Substitutions in a minibinder against a phage recombination protein

The target was a phage recombination protein from Caudoviricetes: MTELDINIELAKSLGYEYTVENQGFKLFVYINGLKFDPCNNINQAWVLMLDHDISVTKTSNDTFIGLHCLGSRYNNFDNENLCCDDWVEDKKPLVAAMKTILKIRS

The starting design was a helical minibinder of 89 residues: SPLKRAGNKTMYRLVMMDHYLMARKKDPNADKAIVEELLEQVVDLRAQVKAFSDQVEAPGFVPSAEKKAQAASLKAKAKGIRDKIYANQ

Computed backbone of the complex, before any changes:
């Protein structure tokens, strides 16, 4: 699943009318004349993450995990009540977060 | 799905161990060789839990005793790493 595919699916899921336009040698999603690229735009990603209760954490092997933990309290690794509703691992932090949003919305 | 939930719990625990061990690498009093070994075990087990989660979340998946046993095994392996962390604090 490409970043363009993720941005398209996000626009669809959020109910936006979008277009796909060429800018330079790359295709981008546009909503109301503005580029929509939460996979690479931290300001756009942050709004979506807040709206969907998403956090992102780095792993020891240079990957990132997007996490959705509904109703969970902060816990250490010994707590039997540890929970996470959904997660996605990706090499790119915003992609991990956006894939997690798509997963919980599906 | 109880199997999806079990995978999610085990993954989250492994993520927390990953964070703890990354912090231990920076501690000048920590045994670096042991910390690196435990991190490798955590990374390997996270990959196994990811493969398990991909299978139980696939369309058409049907729960089985084999998958329940696999979930229990992954949880037990995560607990084993936790016990090694405690032994080397």

The site ran across several target strands and the neighbouring loops. From binder helix 1, Asp18, His19 and Met22 met the target's Thr57 to Ser60, while Lys4, Asn8 and Met11 met its Cys84 to Trp87. Binder helix 2 lay alongside, with Arg46 reaching the target's Glu89. None of the structures or binding outcomes here was measured; all are predictions.

The first variant carried D18L, and its predicted affinity stood far below that of the starting design. Binder Asp18 had rested against target Thr59 and Ser60, where a strand gives way to a loop, and had hydrogen-bonded to both the hydroxyl and the backbone of Ser60. Leucine is of similar size, but its side chain can make neither bond, which probably explains the loss. No reliable pose emerged to show what it did instead.

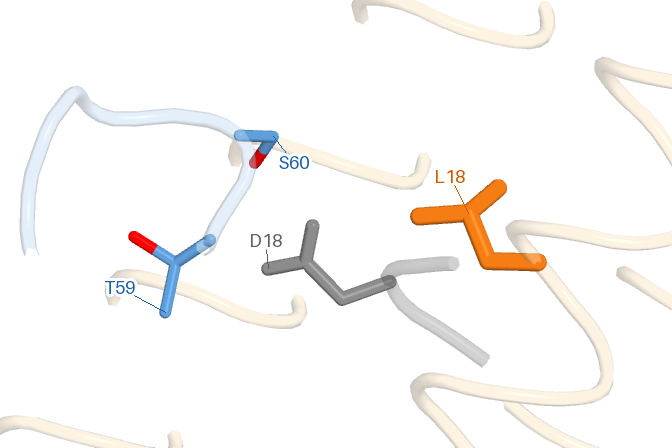
D18L beside target Thr59 and Ser60, with the variant laid onto the earlier design's pose, the old side chain in gray, the new one in orange and target residues in blue. Dashes in these pictures mark polar contacts in a single prediction; a bond that most other predictions lack is treated as absent in the text.

The model suggested that M22L, a turn further along helix 1, left affinity lower than before. The methionine had lain across target Thr59 and Ser60, whereas leucine kept only Ser60. Both are hydrophobic, so the difference was likely one of shape, with the shorter, branched side chain unable to cover both residues.

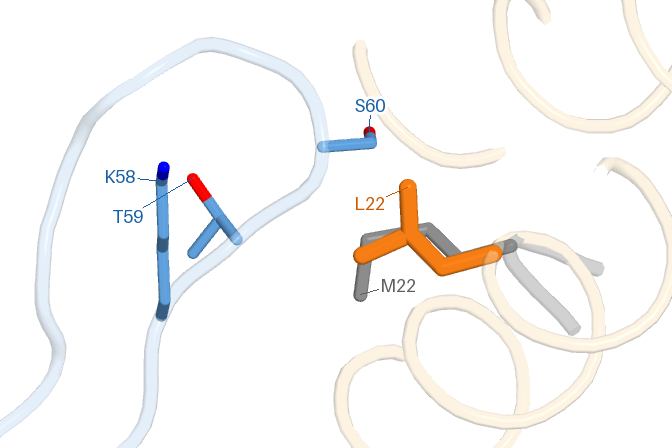
M22L with target Lys58, Thr59 and Ser60.

There was reason to expect that R46M, in helix 2, made binding weaker. Binder Arg46 had leaned on target Thr59, hydrogen-bonded to Asn61 and formed a salt bridge with Glu89. Methionine merely grazed target Thr59 and Ile65, and the bond from binder Arg13 to the backbone of target Asn79 also disappeared. A long side chain without the charged tip apparently offered this polar patch little.

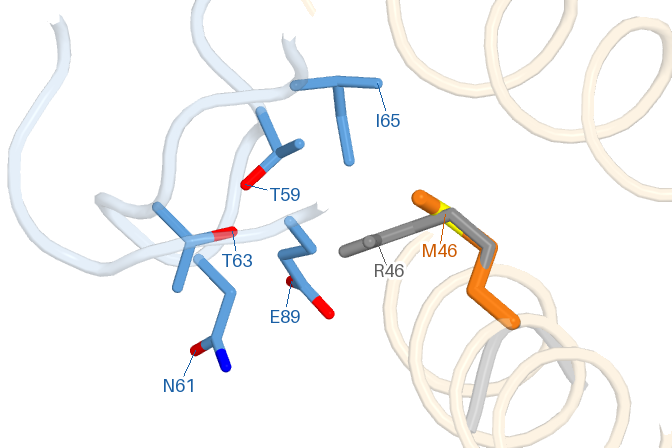
R46M among target Thr59, Asn61, Thr63, Ile65 and Glu89.

With D18S, predicted affinity was greatly diminished relative to the starting design. The complex could not be modelled with confidence. Serine can form hydrogen bonds, but it is shorter than aspartate and uncharged, so polarity alone seemed insufficient to hold target Ser60.

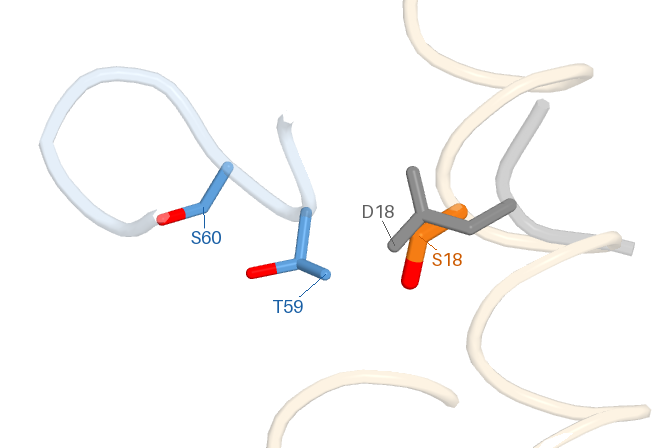
D18S next to target Thr59 and Ser60.

The variant combining H19Q and Y86K was predicted to bind more strongly than the starting design. In helix 1, Gln19 kept the histidine's hydrogen bonds to target Thr57 and the backbone of Lys58, though not its packing against Thr57. In helix 3, Tyr86 had made no lasting contact, while the new lysine lay against target Asp78 and formed a salt bridge with it. Binder Ile85 also gained contact with target Phe77, and binder Tyr12 with target Cys83, while binder Arg13 lost its bond to target Asn79. The new charge pair is a plausible source of the gain, but neither substitution was tested alone. Both were carried forward.

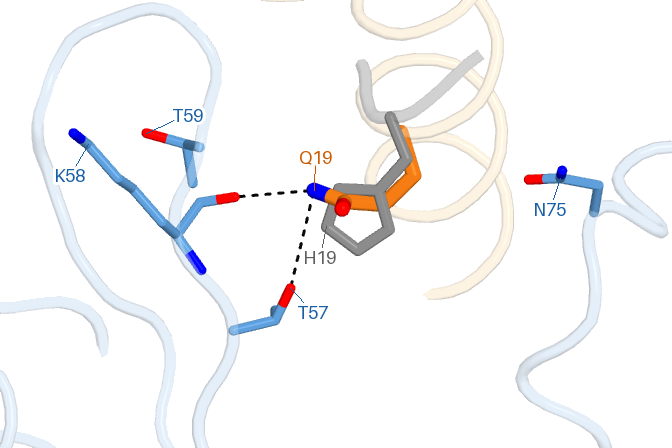
H19Q with target Thr57, Lys58, Thr59 and Asn75.

The modelled complex suggested that Y12G tightened binding relative to the best design so far. This helix 1 tyrosine had touched target Cys69, Leu82, Cys83 and Cys84. Glycine only brushed Leu82 and Cys84, and binder Lys9 lost its contact with target Cys83. These losses do not explain an improvement, although removing a bulky ring may have let the helix settle more comfortably. Gly12 was kept alongside Gln19 and Lys86.

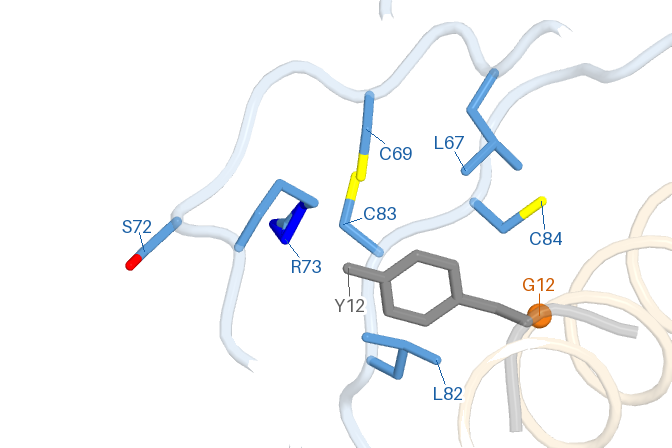
Y12G with nearby target residues, including Cys69, Leu82, Cys83 and Cys84.

Computed affinity after N8V stood far below that of the best design so far. Binder Asn8, in helix 1, had sat against target Cys84 and hydrogen-bonded to Trp87 and the backbone of Asp85. Valine lay along the target strand from Asp85 to Trp87 but made neither bond. Nonpolar contact appeared to be a poor exchange for satisfying those polar groups.

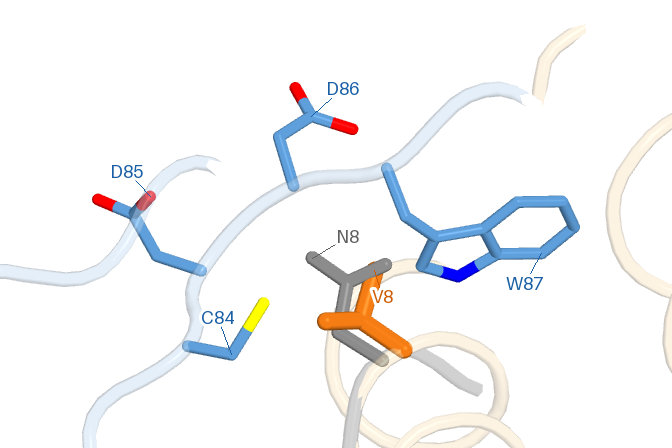
N8V against target Cys84, Asp85, Asp86 and Trp87.

R46M was then tried on the updated design, and the model suggested that it left affinity lower than before. Once more, the arginine's interactions with target Thr59, Asn61 and Glu89 gave way to glancing contact with Thr59 and Ile65. Binder Asn8 also came away from target Cys84. The substitutions adopted elsewhere had evidently not made the arginine dispensable.

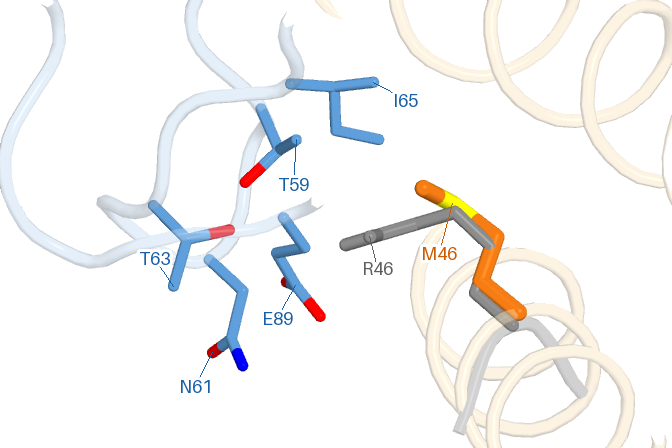
R46M with target Thr59, Asn61, Thr63, Ile65 and Glu89.

There was reason to expect that N8L made binding much weaker. Leucine touched only target Trp87, giving up the asparagine's hydrogen bonds and its contact with Cys84. The neighbouring salt bridge from binder Lys4 to target Asp86 was lost too. As with valine, the likely trouble was a hydrocarbon side chain placed where the target offered hydrogen bonds.

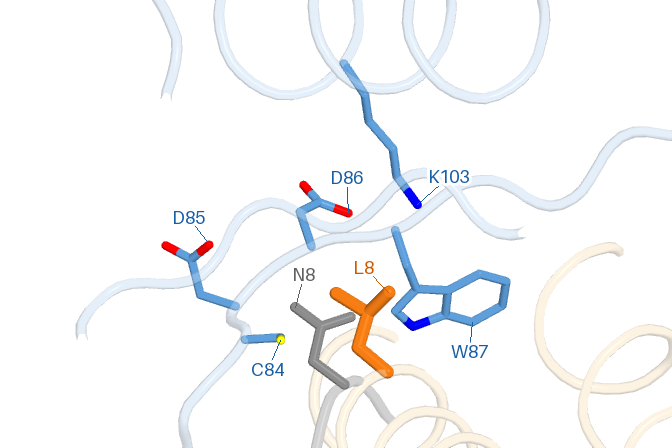
N8L with target Cys84 to Trp87 and Lys103.

With S53V, in helix 2, predicted affinity was diminished relative to the best design so far. Serine had scarcely reached target Trp87, whereas valine sat against it, and binder Asn8 lost contact with target Cys84. Added hydrophobic contact with a tryptophan would ordinarily look favorable, so the contacts give no clear explanation. Valine may have crowded a ring that other binder residues already used.

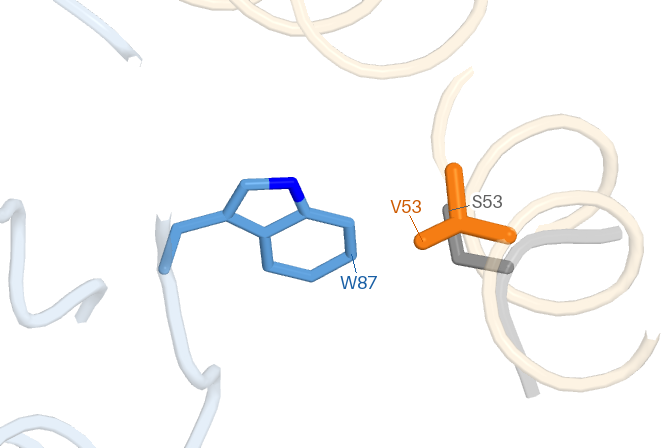
S53V beside target Trp87.

The I85L variant was expected to bind less strongly. Binder Ile85, in helix 3, had rested on target Phe77, but leucine found no consistent partner. Contacts from binder Asn8 to target Cys84 and from binder Leu39 to target Ser60 also went. Since the two side chains are isomers, the position of the branch probably mattered for meeting the ring.

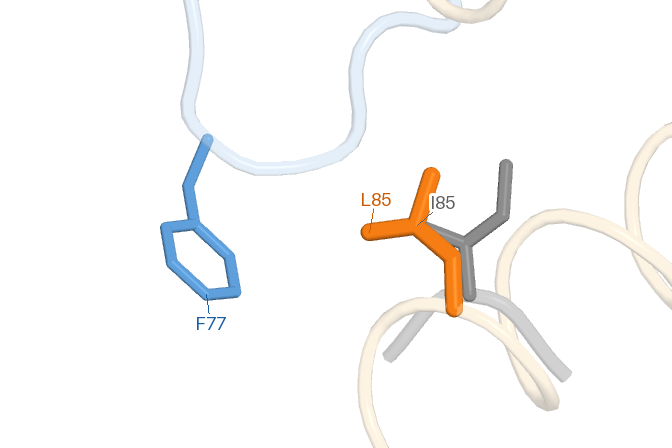
I85L beside target Phe77.

Modelling suggested that D18Y greatly loosened binding relative to the best design so far. It yielded no trustworthy arrangement of the two proteins. The ring may have been too large for the space beside target Thr59 and Ser60, but the simpler reading, shared with leucine and serine, was that the carboxylate's bonds to Ser60 were missing.

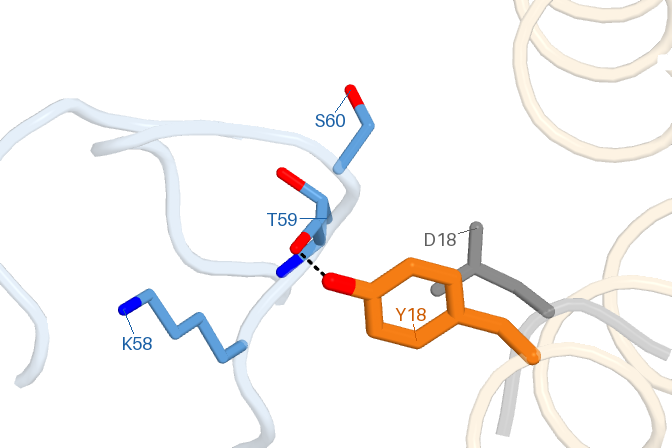
D18Y with target Lys58, Thr59 and Ser60.

Predicted affinity after R46N stood far below that of the best design so far. The binder could not be placed reliably, leaving no new contacts to inspect. Asparagine is polar but short and neutral, and presumably could not span target Thr59, Asn61 and Glu89 as arginine had. Together with the methionine variants, this pointed to a need for both reach and a charged, hydrogen-bonding tip.

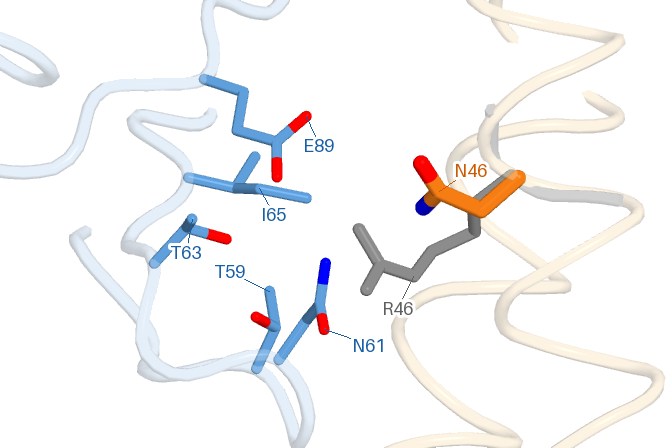
R46N among target Thr59, Asn61, Thr63, Ile65 and Glu89.

The model suggested that N8D left affinity lower than before. Aspartate touched target Asp85 and Trp87 and kept the hydrogen bond to Trp87, but lost the Cys84 contact and the bond to the Asp85 backbone. It also put a negative charge near target Asp86. Binder Lys4 picked up a bond to the Asp85 backbone, apparently without making up the difference. Retaining the Trp87 bond may be why the predicted cost was smaller than with valine or leucine.

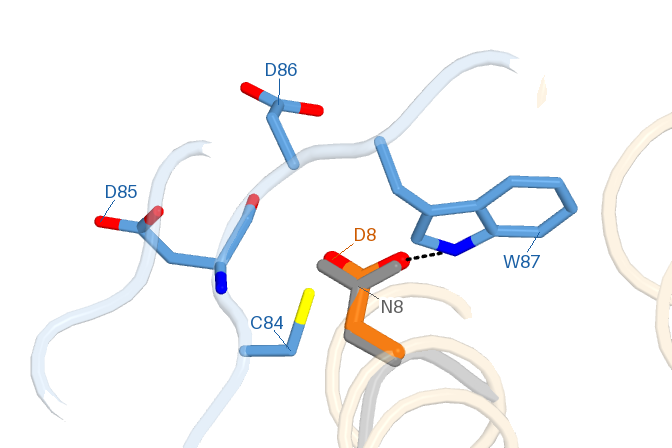
N8D against target Cys84, Asp85, Asp86 and Trp87.

With R82K, in helix 3, computed affinity stayed about level with the best design so far. Arginine had lain against target Phe77 and Asp78, forming a salt bridge with the latter. Lysine kept the Phe77 contact and paired with both Asp78 and Glu80 of the target, while binder Asn8 lost its touch on target Cys84. The added salt bridge brought no evident benefit, as is common for charge pairs at a protein surface, and the substitution was not kept.

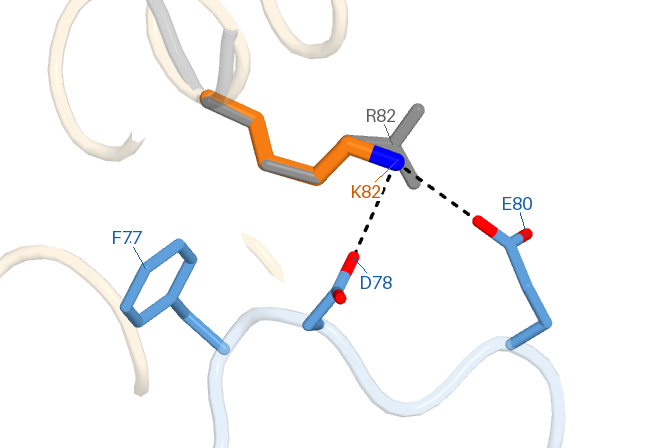
R82K with target Phe77, Asp78 and Glu80.

The D18A variant was predicted to bind far less strongly. Alanine removed the carboxylate that had engaged target Ser60, and no dependable pose was found. Because so small a residue is unlikely to clash, this strengthened the inference that the replacements at binder position 18 suffered from losing the aspartate's interactions.

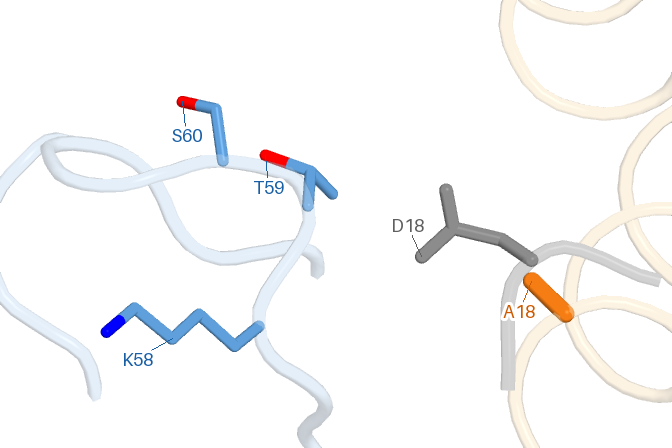
D18A with target Lys58, Thr59 and Ser60.

The modelled complex suggested that R82H tightened binding relative to the best design so far. Histidine gave up the arginine's contacts with target Asp78, but stayed against Phe77 and added a hydrogen bond to its backbone. Binder Lys86 likewise exchanged its salt bridge with target Asp78 for a bond to that residue's backbone. A compact ring able to engage the main chain may have fitted this loop better than the long cationic side chains of arginine or lysine. The substitution was kept.

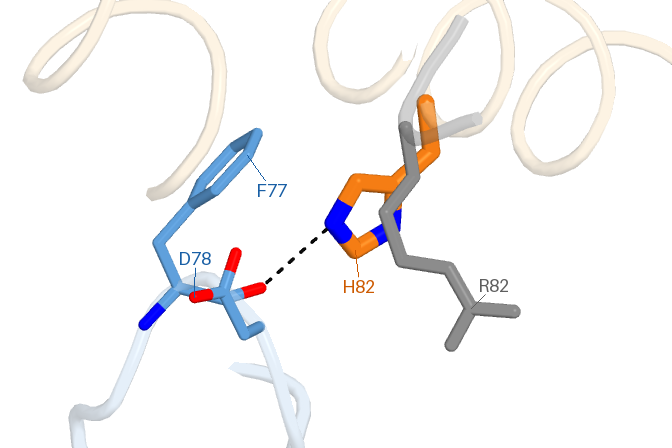
R82H with target Phe77 and Asp78.

The best design overall carried Y12G, H19Q, R82H and Y86K, had a confidently modelled interface, and was predicted to bind far more strongly than the starting design: SPLKRAGNKTMGRLVMMDQYLMARKKDPNADKAIVEELLEQVVDLRAQVKAFSDQVEAPGFVPSAEKKAQAASLKAKAKGIHDKIKANQ

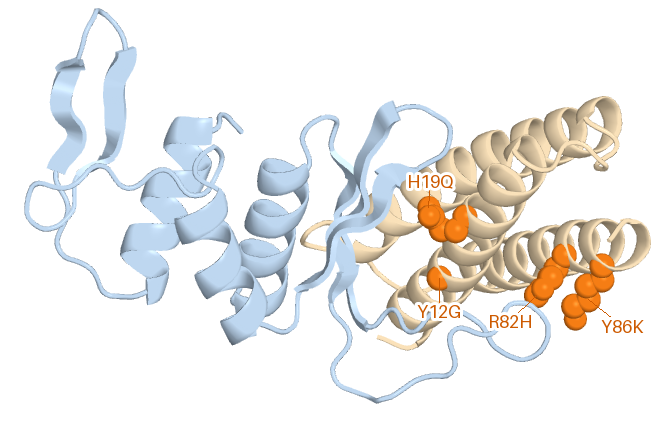
The whole final complex, with the target in pale blue, the binder in pale orange and the side chains that differ from the start as orange spheres.

For this target, the predictions favor a binder anchored by closely matched polar side chains. Binder position 18 wants aspartate, bonding to the side chain and backbone of target Ser60. Position 8 wants asparagine, whose neutral amide engages target Trp87 and the Asp85 backbone without bringing a like charge near Asp86. Position 46 wants arginine, with the length and charge to reach target Asn61 and Glu89. Hydrophobic replacements are best avoided at all three, and even the polar alternatives tried there lowered predicted affinity.

Around those anchors, the predictions favor methionine at binder position 22 across target Thr59 and Ser60, and a third helix that engages the target loop at Phe77 and Asp78 through histidine at 82 and isoleucine at 85. Binder Gln19 and Lys86 are supported only as a pair. Leucine is best avoided at binder positions 22 and 85, however conservative it looks, and so is bulk added simply to gain contact: the predictions preferred glycine to tyrosine at 12 and serine to valine at 53, although each touched the target less.